Interviewer: What is the target?

Designer: Terminal flower 1, a seed plant protein that helps regulate flowering. The site is mostly loops, with some helix and strand. Structures and binding changes alike are computed here, not measured.

Interviewer: The target sequence is MAKVSDPLVVGRVIGDVIESFSPTVKMTVTYNSNVKDIKSNSSQGQSLKQVYNGHELFPSAVTMKPKVEVHGGDMRSFFTLIMTDPDVPGPSDPYLREHLHWIVTDIPGTTDASFGREVVNYEMPRPNIGIHRFVFLLFKQNRRETVITVPSSRDRFSTRKFAEENELGLPVAAVFFNAQRETAARRR

The starting 66-residue minibinder is MAYTDEELEELARALLAAETEEERGVASTLYVFARYATEGISPRTEREYELIRQGRFDELEAFLNQ

Folding the sequences together gives this model.
């Protein structure tokens, strides 16, 4: 049985966004989907959709910020979460790479992003051209308040440059999902 | 950010070789992304995506071997 190798490598998140790294913390990203299928189901259906590398989610399932759990470290360890889209305006000619979607700093280990400081508000994915990768990256901070710079723009953001400027080193965890423009015909 | 023909073929083989729904989901989205990144939106890339979305993998294999 052939299995896909590391989806971060095959999907070029390693390379396009970050350097190769050794994961040392487990990060779980979970969306609470309120998407309703008007054709076939009652409006009571909600589901939790965990992000798995390379899986596709509908934009309507990711409109609200997810729960991002940090399974590792301790309460004295602090983490920075970054969410980016390297495929703007589209994956074949991404001249606005990267589009910054979210930054949360000072997340204590063993907790989740809601315990951190949101320095760049969550912006929902709105992929227009082709399939986009939406990448979550977790960095271990040297101390509380390690991040001292705030990006002035969401476009042409560089995760590498931001991590370097704020002494964040390499990621300790990463996960991504794919999404593309949602149409009524394809939702069927 | 184009993928080479060899890389696209490897991704296609992984997709066609997938044995579980979970493996197939991962392999299919990686393949579709790579094709879109390399060729953009075209009748070919839309056809491949449609076959994948509908689970028509025998037809996909025939299409890819043209």
């Amino acid at each position: 049985m052939a299995k896909v190798s590391d989806p971060l490598v095959v999907g070029r998140v390693i390379g396009d966004v970050i350097e190769s790294f050794s994961p040392t913390v487990k990060m779980t990203v979970t969306y609470n989907s309120n998407v309703k299928d008007i054709k076939s189901n009652s409006s009571q259906g909600q589901s939790l959709k965990q992000v798995y590398n390379g899986h596709e989610l509908f934009p309507s399932a990711v409109t609200m910020k997810p729960k991002v759990e940090v399974h590792g470290g301790d309460m004295r360890s602090f983490f920075t979460l970054i969410m980016t889209d390297p495929d703007v305006p589209g994956p074949s000619d991404p001249y606005l790479r990267e589009h910054l979607h979210w930054i949360v700093t000072d997340i204590p280990g063993t907790t989740d992003a809601s315990f951190g400081r949101e320095v760049v508000n969550y912006e929902m994915p709105r992929p227009n051209i082709g399939i986009h990768r939406f990448v979550f990256l977790l960095f271990k901070q040297n101390r509380r308040e390690t991040v001292i710079t705030v990006p002035s723009s969401r476009d042409r953001f560089s995760t590498r440059k931001f991590a370097e400027e704020n002494e964040l080193g390499l990621p300790v965890a990463a996960v991504f999902f794919n999404a593309q423009r949602e149409t009524a015909a394809r939702r069927r | 950010m184009a993928y080479t023909d060899e890389e696209l073929e490897e991704l296609a083989r992984a997709l066609l070789a997938a044995e579980t729904e979970e493996e197939r989901g991962v392999a299919s989205t990686l393949y579709v992304f790579a094709r879109y990144a390399t060729e953009g939106i075209s009748p070919r890339t839309e056809r491949e995506y449609e076959l994948i979305r509908q689970g028509r993998f025998d037809e996909l294999e025939a299409f890819l071997n043209q």

How do they meet?

Designer: The binder's second helix lies across the site, touching the target's Pro7, Gly54, Pro91 and Ile131. Its N-terminus and first helix meet target Val10 and Arg12, and its third helix reaches target Gln180 and Arg186.

Interviewer: Does Y49L increase binding, decrease it or leave it unchanged?

Designer: A decrease is predicted. Tyr49, on the binder's third helix, rests against the target's Gln180 and hydrogen bonds to it. Leucine cannot make that bond, which may be why the variant finds no reliable placement.

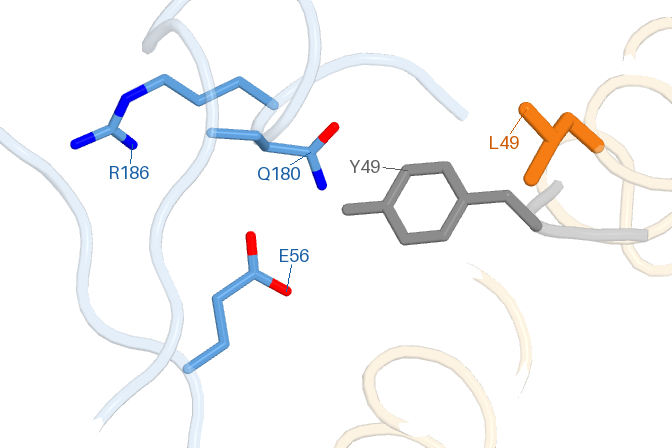
Y49L near target Glu56, Gln180 and Arg186, with the old side chain gray, the new one orange and target residues blue. Dashes in these pictures mark polar contacts in a single prediction; the text counts only contacts that most of the models share.

Interviewer: After Y3M, L30W and F33Y together, does the binder bind more or less avidly?

Designer: Less avidly, the model suggests. Binder Tyr3 normally hydrogen bonds to the backbone of target Val10 and leans on Arg12. Binder Leu30 touches target Pro7, while Phe33 sits among target Asp87, Pro91, Ile131 and Arg133. Losing a hydroxyl and adding bulk could both hurt, but the predicted complex is uncertain and no single mutation can be blamed.

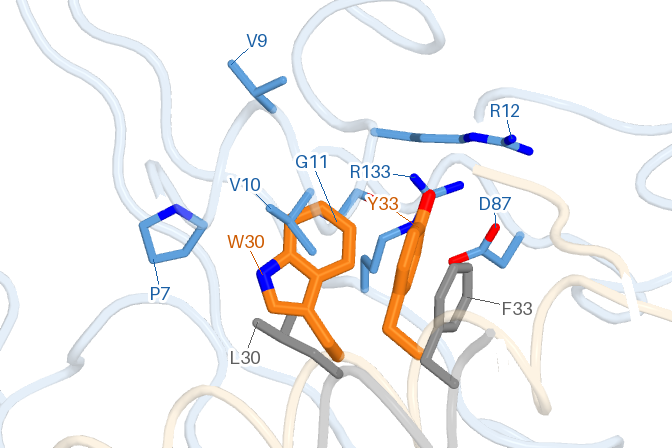
F33Y and L30W laid onto the earlier design's pose, near target Pro7, Val10, Asp87 and Arg133.

Interviewer: Would E7P be a step backward?

Designer: Yes, predicted binding worsens. The binder's Glu7 forms a salt bridge with the target's Arg12. Proline removes the charge and may distort the first helix, and the model no longer settles on an arrangement.

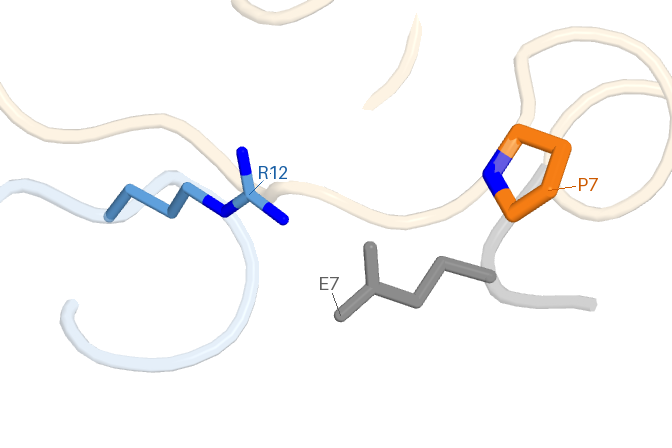
E7P laid onto the earlier design's pose, beside target Arg12.

Interviewer: If E23D were made, would binding suffer?

Designer: No, it is predicted to improve. Glu23, in the binder's second helix, only grazes target Met1. The shorter aspartate lies against target Lys3, a suitable partner for an acid, and binder Leu30 picks up target Val4. This becomes the best design so far.

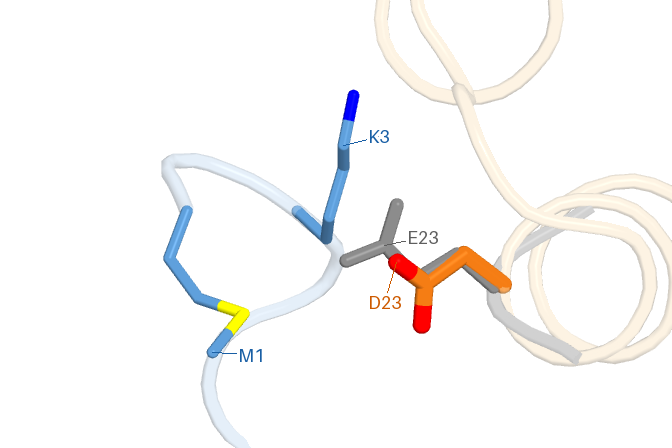
E23D with target Met1 and Lys3.

Interviewer: How would you classify the effect of adding V26M, F33I and Y36E?

Designer: As a large predicted decrease, with no dependable docking. All three lie on the binder's second helix. Val26 only brushes the target, but Phe33 and Tyr36 both cover target Ile131. Trading their rings for a smaller branched group and an acid probably uncovers that hydrophobic patch, though the effects can't be separated.

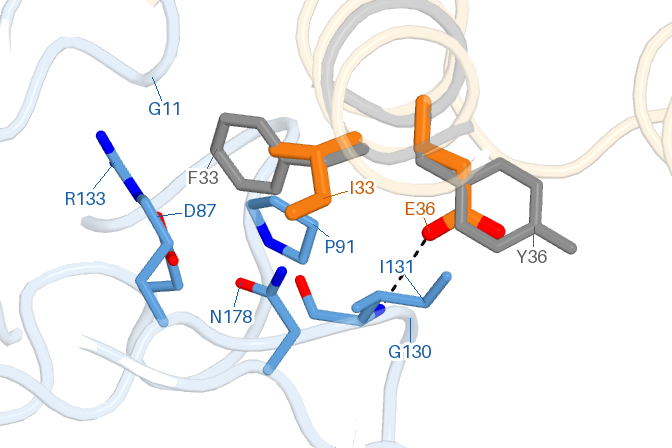
F33I and Y36E near target Asp87, Pro91, Gly130 and Ile131.

Interviewer: With F33L alone, is binding more or less avid?

Designer: Far less avid, by prediction, and the binder's position becomes uncertain. Leucine is still hydrophobic, so that property alone seems insufficient. Phenylalanine's broad, flat ring probably spans the target's Asp87, Pro91, Ile131 and Arg133 in a way leucine cannot.

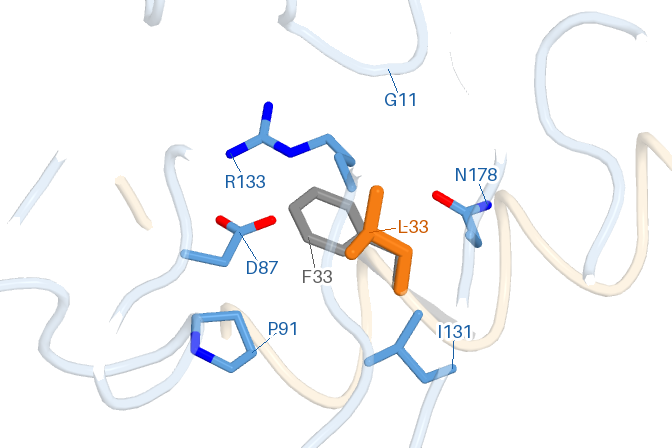
F33L among target Asp87, Pro91, Ile131 and Arg133.

Interviewer: Is T29S a step backward?

Designer: No, a large predicted step forward. In the best design so far, binder Thr29 presses against target Gly54, Glu56 and Asn178. Serine hydrogen bonds to both the Gly54 backbone and Asn178, and binder Val26 settles against Gly54. Dropping the methyl group seems to let the hydroxyl fit a tight polar spot. Ser29 joins Asp23 in the design carried forward.

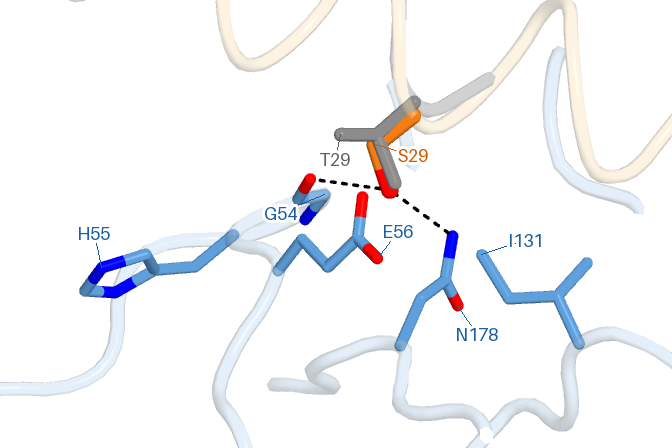
T29S with target Gly54, Glu56 and Asn178.

Interviewer: Would binding suffer from E22R, V32I and F63Y together?

Designer: No, modelled binding improves, and all three are kept. Binder residue 22 touches target Tyr52 before and after, residue 32 stays on target Ile131, and residue 63, in the fourth helix, has no lasting target contact. Arginine can lie favorably against an aromatic ring, and isoleucine adds hydrophobic surface, but the unchanged partners don't reveal which mutation helps.

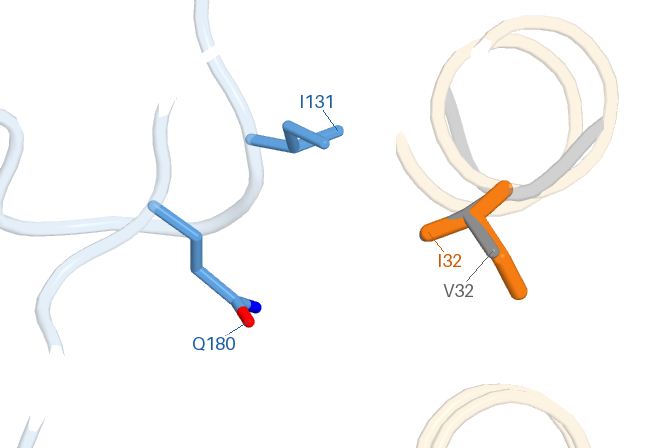
V32I beside target Ile131 and Gln180.

Interviewer: Do R22E, L30D and F33E raise binding, lower it or leave it alone?

Designer: They lower predicted binding sharply, leaving no convincing complex. Binder Arg22 reverts to an acid beside target Tyr52. Leu30, which now touches target Val4, Pro7 and Phe176, also becomes acidic, as does Phe33, near target Asp87. Burying charges against largely nonpolar surfaces is probably costly, though each mutation's share is unknown.

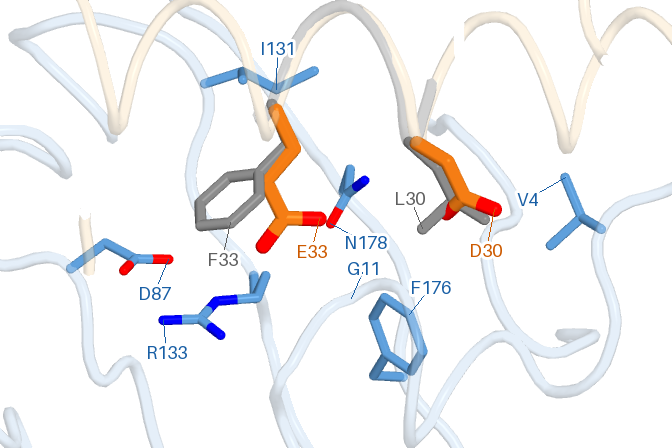
F33E and L30D laid onto the earlier design's pose, near target Val4, Asp87, Ile131 and Phe176.

Interviewer: After V26A, is the binder more or less avid?

Designer: Less, it seems from the prediction. Binder Val26 nestles against target Tyr52 and Gly54. Alanine gives up both for a backbone hydrogen bond to target His55, which binder Arg22 and Ser29 also begin to touch, while Leu30 loses target Val4. The helix apparently shifts, and the new contacts don't make up for the old fit.

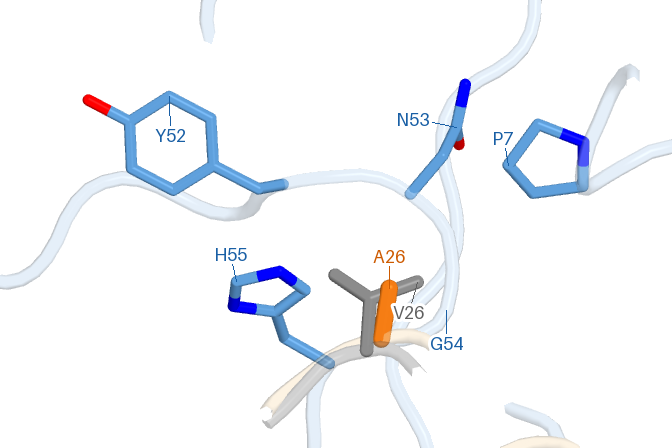
V26A with target Tyr52, Gly54 and His55.

Interviewer: Would E7K, E10T and F33Y set the binder back?

Designer: Yes, computed binding worsens. Binder Lys7 puts a positive charge beside target Arg12, replacing the salt bridge, while residue 10 stays clear of the target. Tyr33 keeps phenylalanine's contacts and adds hydrogen bonds to target Asp87 and Arg133, but binder Ala37 loses target Pro91. Repulsion is a plausible cause, and tyrosine's own effect remains unknown.

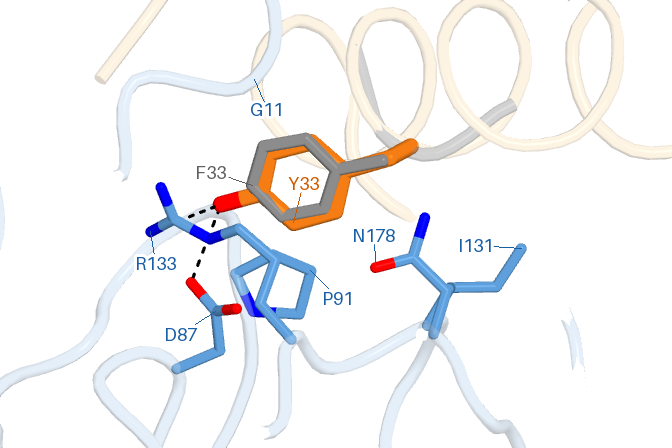
F33Y among target Asp87, Pro91, Ile131 and Arg133.

Interviewer: If V26E were made, would binding suffer?

Designer: Yes, it is expected to. Glutamate leaves target Tyr52 and Gly54 for Pro7 and His55, with a backbone hydrogen bond to His55. Binder Arg22 and Ser29 also meet His55, as they do with alanine here. Both results suggest that valine's compact, branched shape seats the helix better.

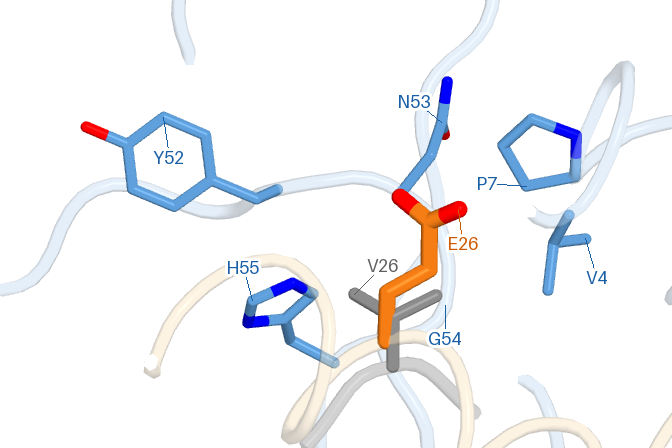
V26E with target Pro7, Tyr52, Gly54 and His55.

Interviewer: How do you classify F33W?

Designer: Predicted binding decreases. Tryptophan keeps phenylalanine's partners and hydrogen bonds to target Asp87 and the Ile131 backbone. Binder Tyr49 also gains target Ile131, and Arg53 bonds to the backbone of target Arg187. These gains don't explain the decline, though the larger ring may fit with some strain.

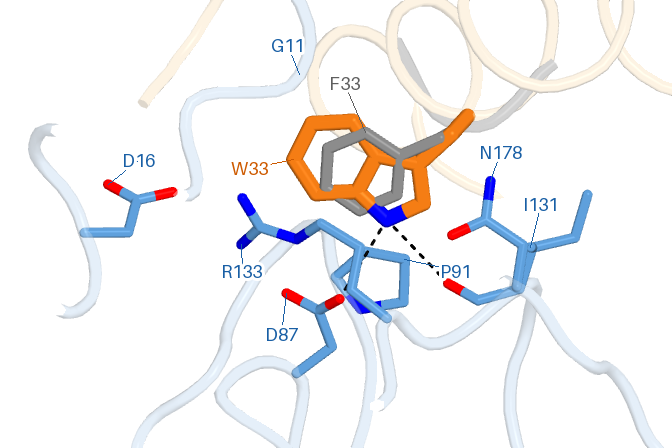
F33W among target Asp87, Pro91, Ile131 and Arg133.

Interviewer: Does Y36R make binding more or less avid?

Designer: Less avid, in the model. Binder Tyr36 covers target Gly130 and Ile131 and by now hydrogen bonds to Gln180. Arginine keeps the last two but loses Gly130. Binder Ala37 also slips off target Pro91, and Val26 trades target Tyr52 for His55. A flat ring probably braces against this loop better than a flexible chain.

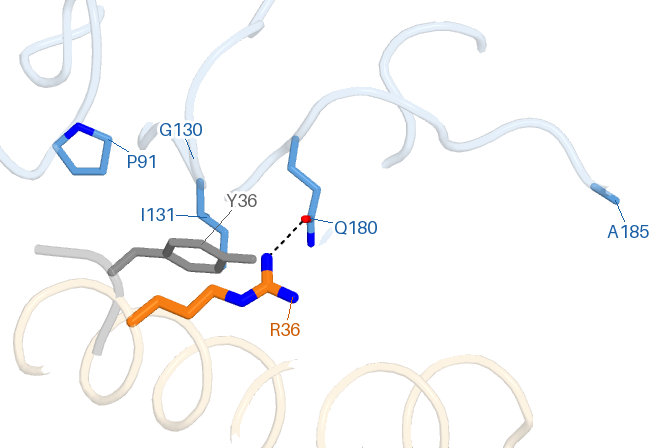
Y36R near target Pro91, Gly130, Ile131 and Gln180.

Interviewer: Would A37I be a step backward?

Designer: Yes, the prediction is weaker binding. Isoleucine still touches target Pro91, as alanine does, but binder Phe33 loses both Pro91 and Asp87. Further along the helix, Val26 again leaves target Tyr52 for His55. The added bulk seems to wedge the helix away from its better contacts.

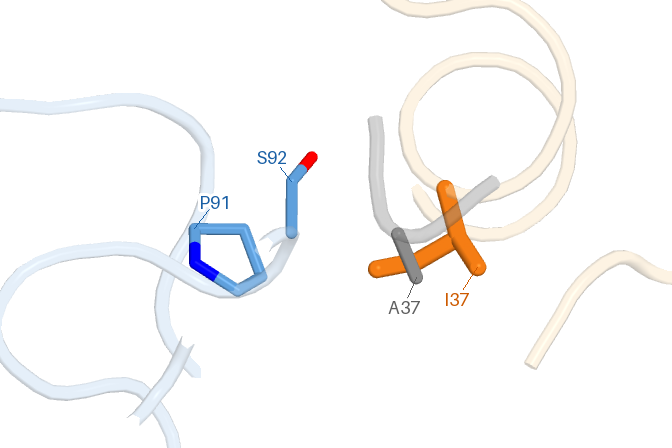
A37I beside target Pro91 and Ser92.

Interviewer: Would binding suffer with R53Q?

Designer: No, it is predicted to hold about steady. Arg53, on the binder's third helix, forms a salt bridge with target Glu56 but also sits near the positive Arg186. Glutamine keeps no stable contact, so the lost attraction and relieved repulsion may cancel. Arg53 stays.

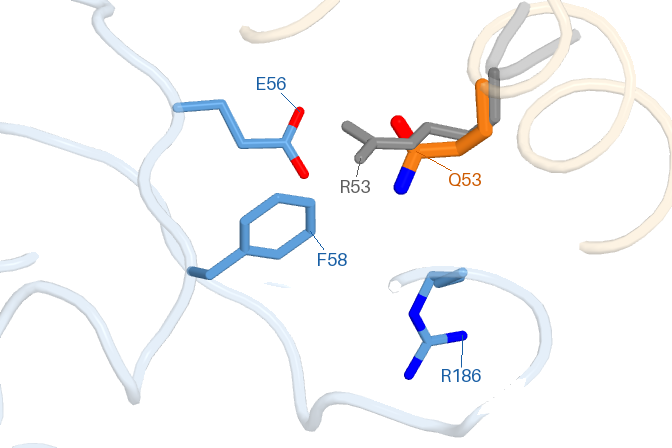
R53Q with target Glu56, Phe58 and Arg186.

Interviewer: Which design is best overall?

Designer: The one carrying E22R, E23D, T29S, V32I and F63Y. Its predicted binding is far better than the start's, and its interface is confidently modelled, with binder Asp23 now forming a salt bridge to target Lys3.

Its sequence is MAYTDEELEELARALLAAETERDRGVASSLYIFARYATEGISPRTEREYELIRQGRFDELEAYLNQ

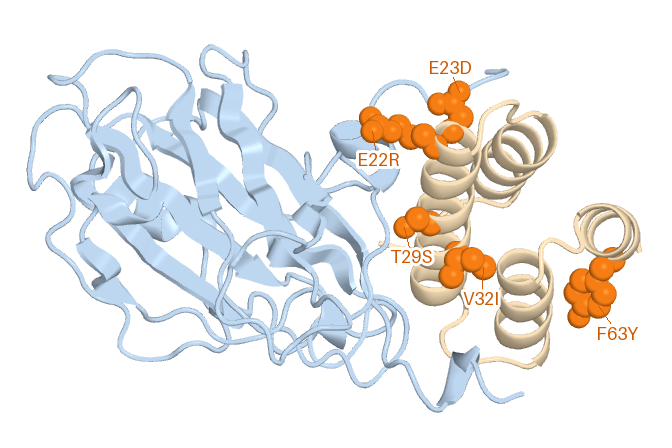
The final complex, with the target pale blue, the binder pale orange and side chains that differ from the start as orange spheres.

Interviewer: What does this target want from a binder?

Designer: The predictions favor a closely seated second helix. On the binder, that means phenylalanine at 33 against target Pro91 and Ile131, tyrosine at 36 over Gly130, and a small alanine at 37. Serine suits 29, bonding to target Gly54 and Asn178, and valine suits 26, against target Tyr52. Leu30 and Ile32 supply hydrophobic contact and Arg22 meets target Tyr52, though these were only varied in combinations.

Around that core, the predictions favor acids at binder positions 7 and 23, facing target Arg12 and Lys3, and tyrosine at 49 for target Gln180. Position 53 tolerates glutamine.

They argue against shrinking or enlarging the ring at 33, adding bulk at 37, putting proline at 7 and, less certainly, placing acids on the hydrophobic face or a positive charge beside target Arg12. Extra hydrogen bonds do not reliably improve predicted binding, and the fit of the helix appears to matter more.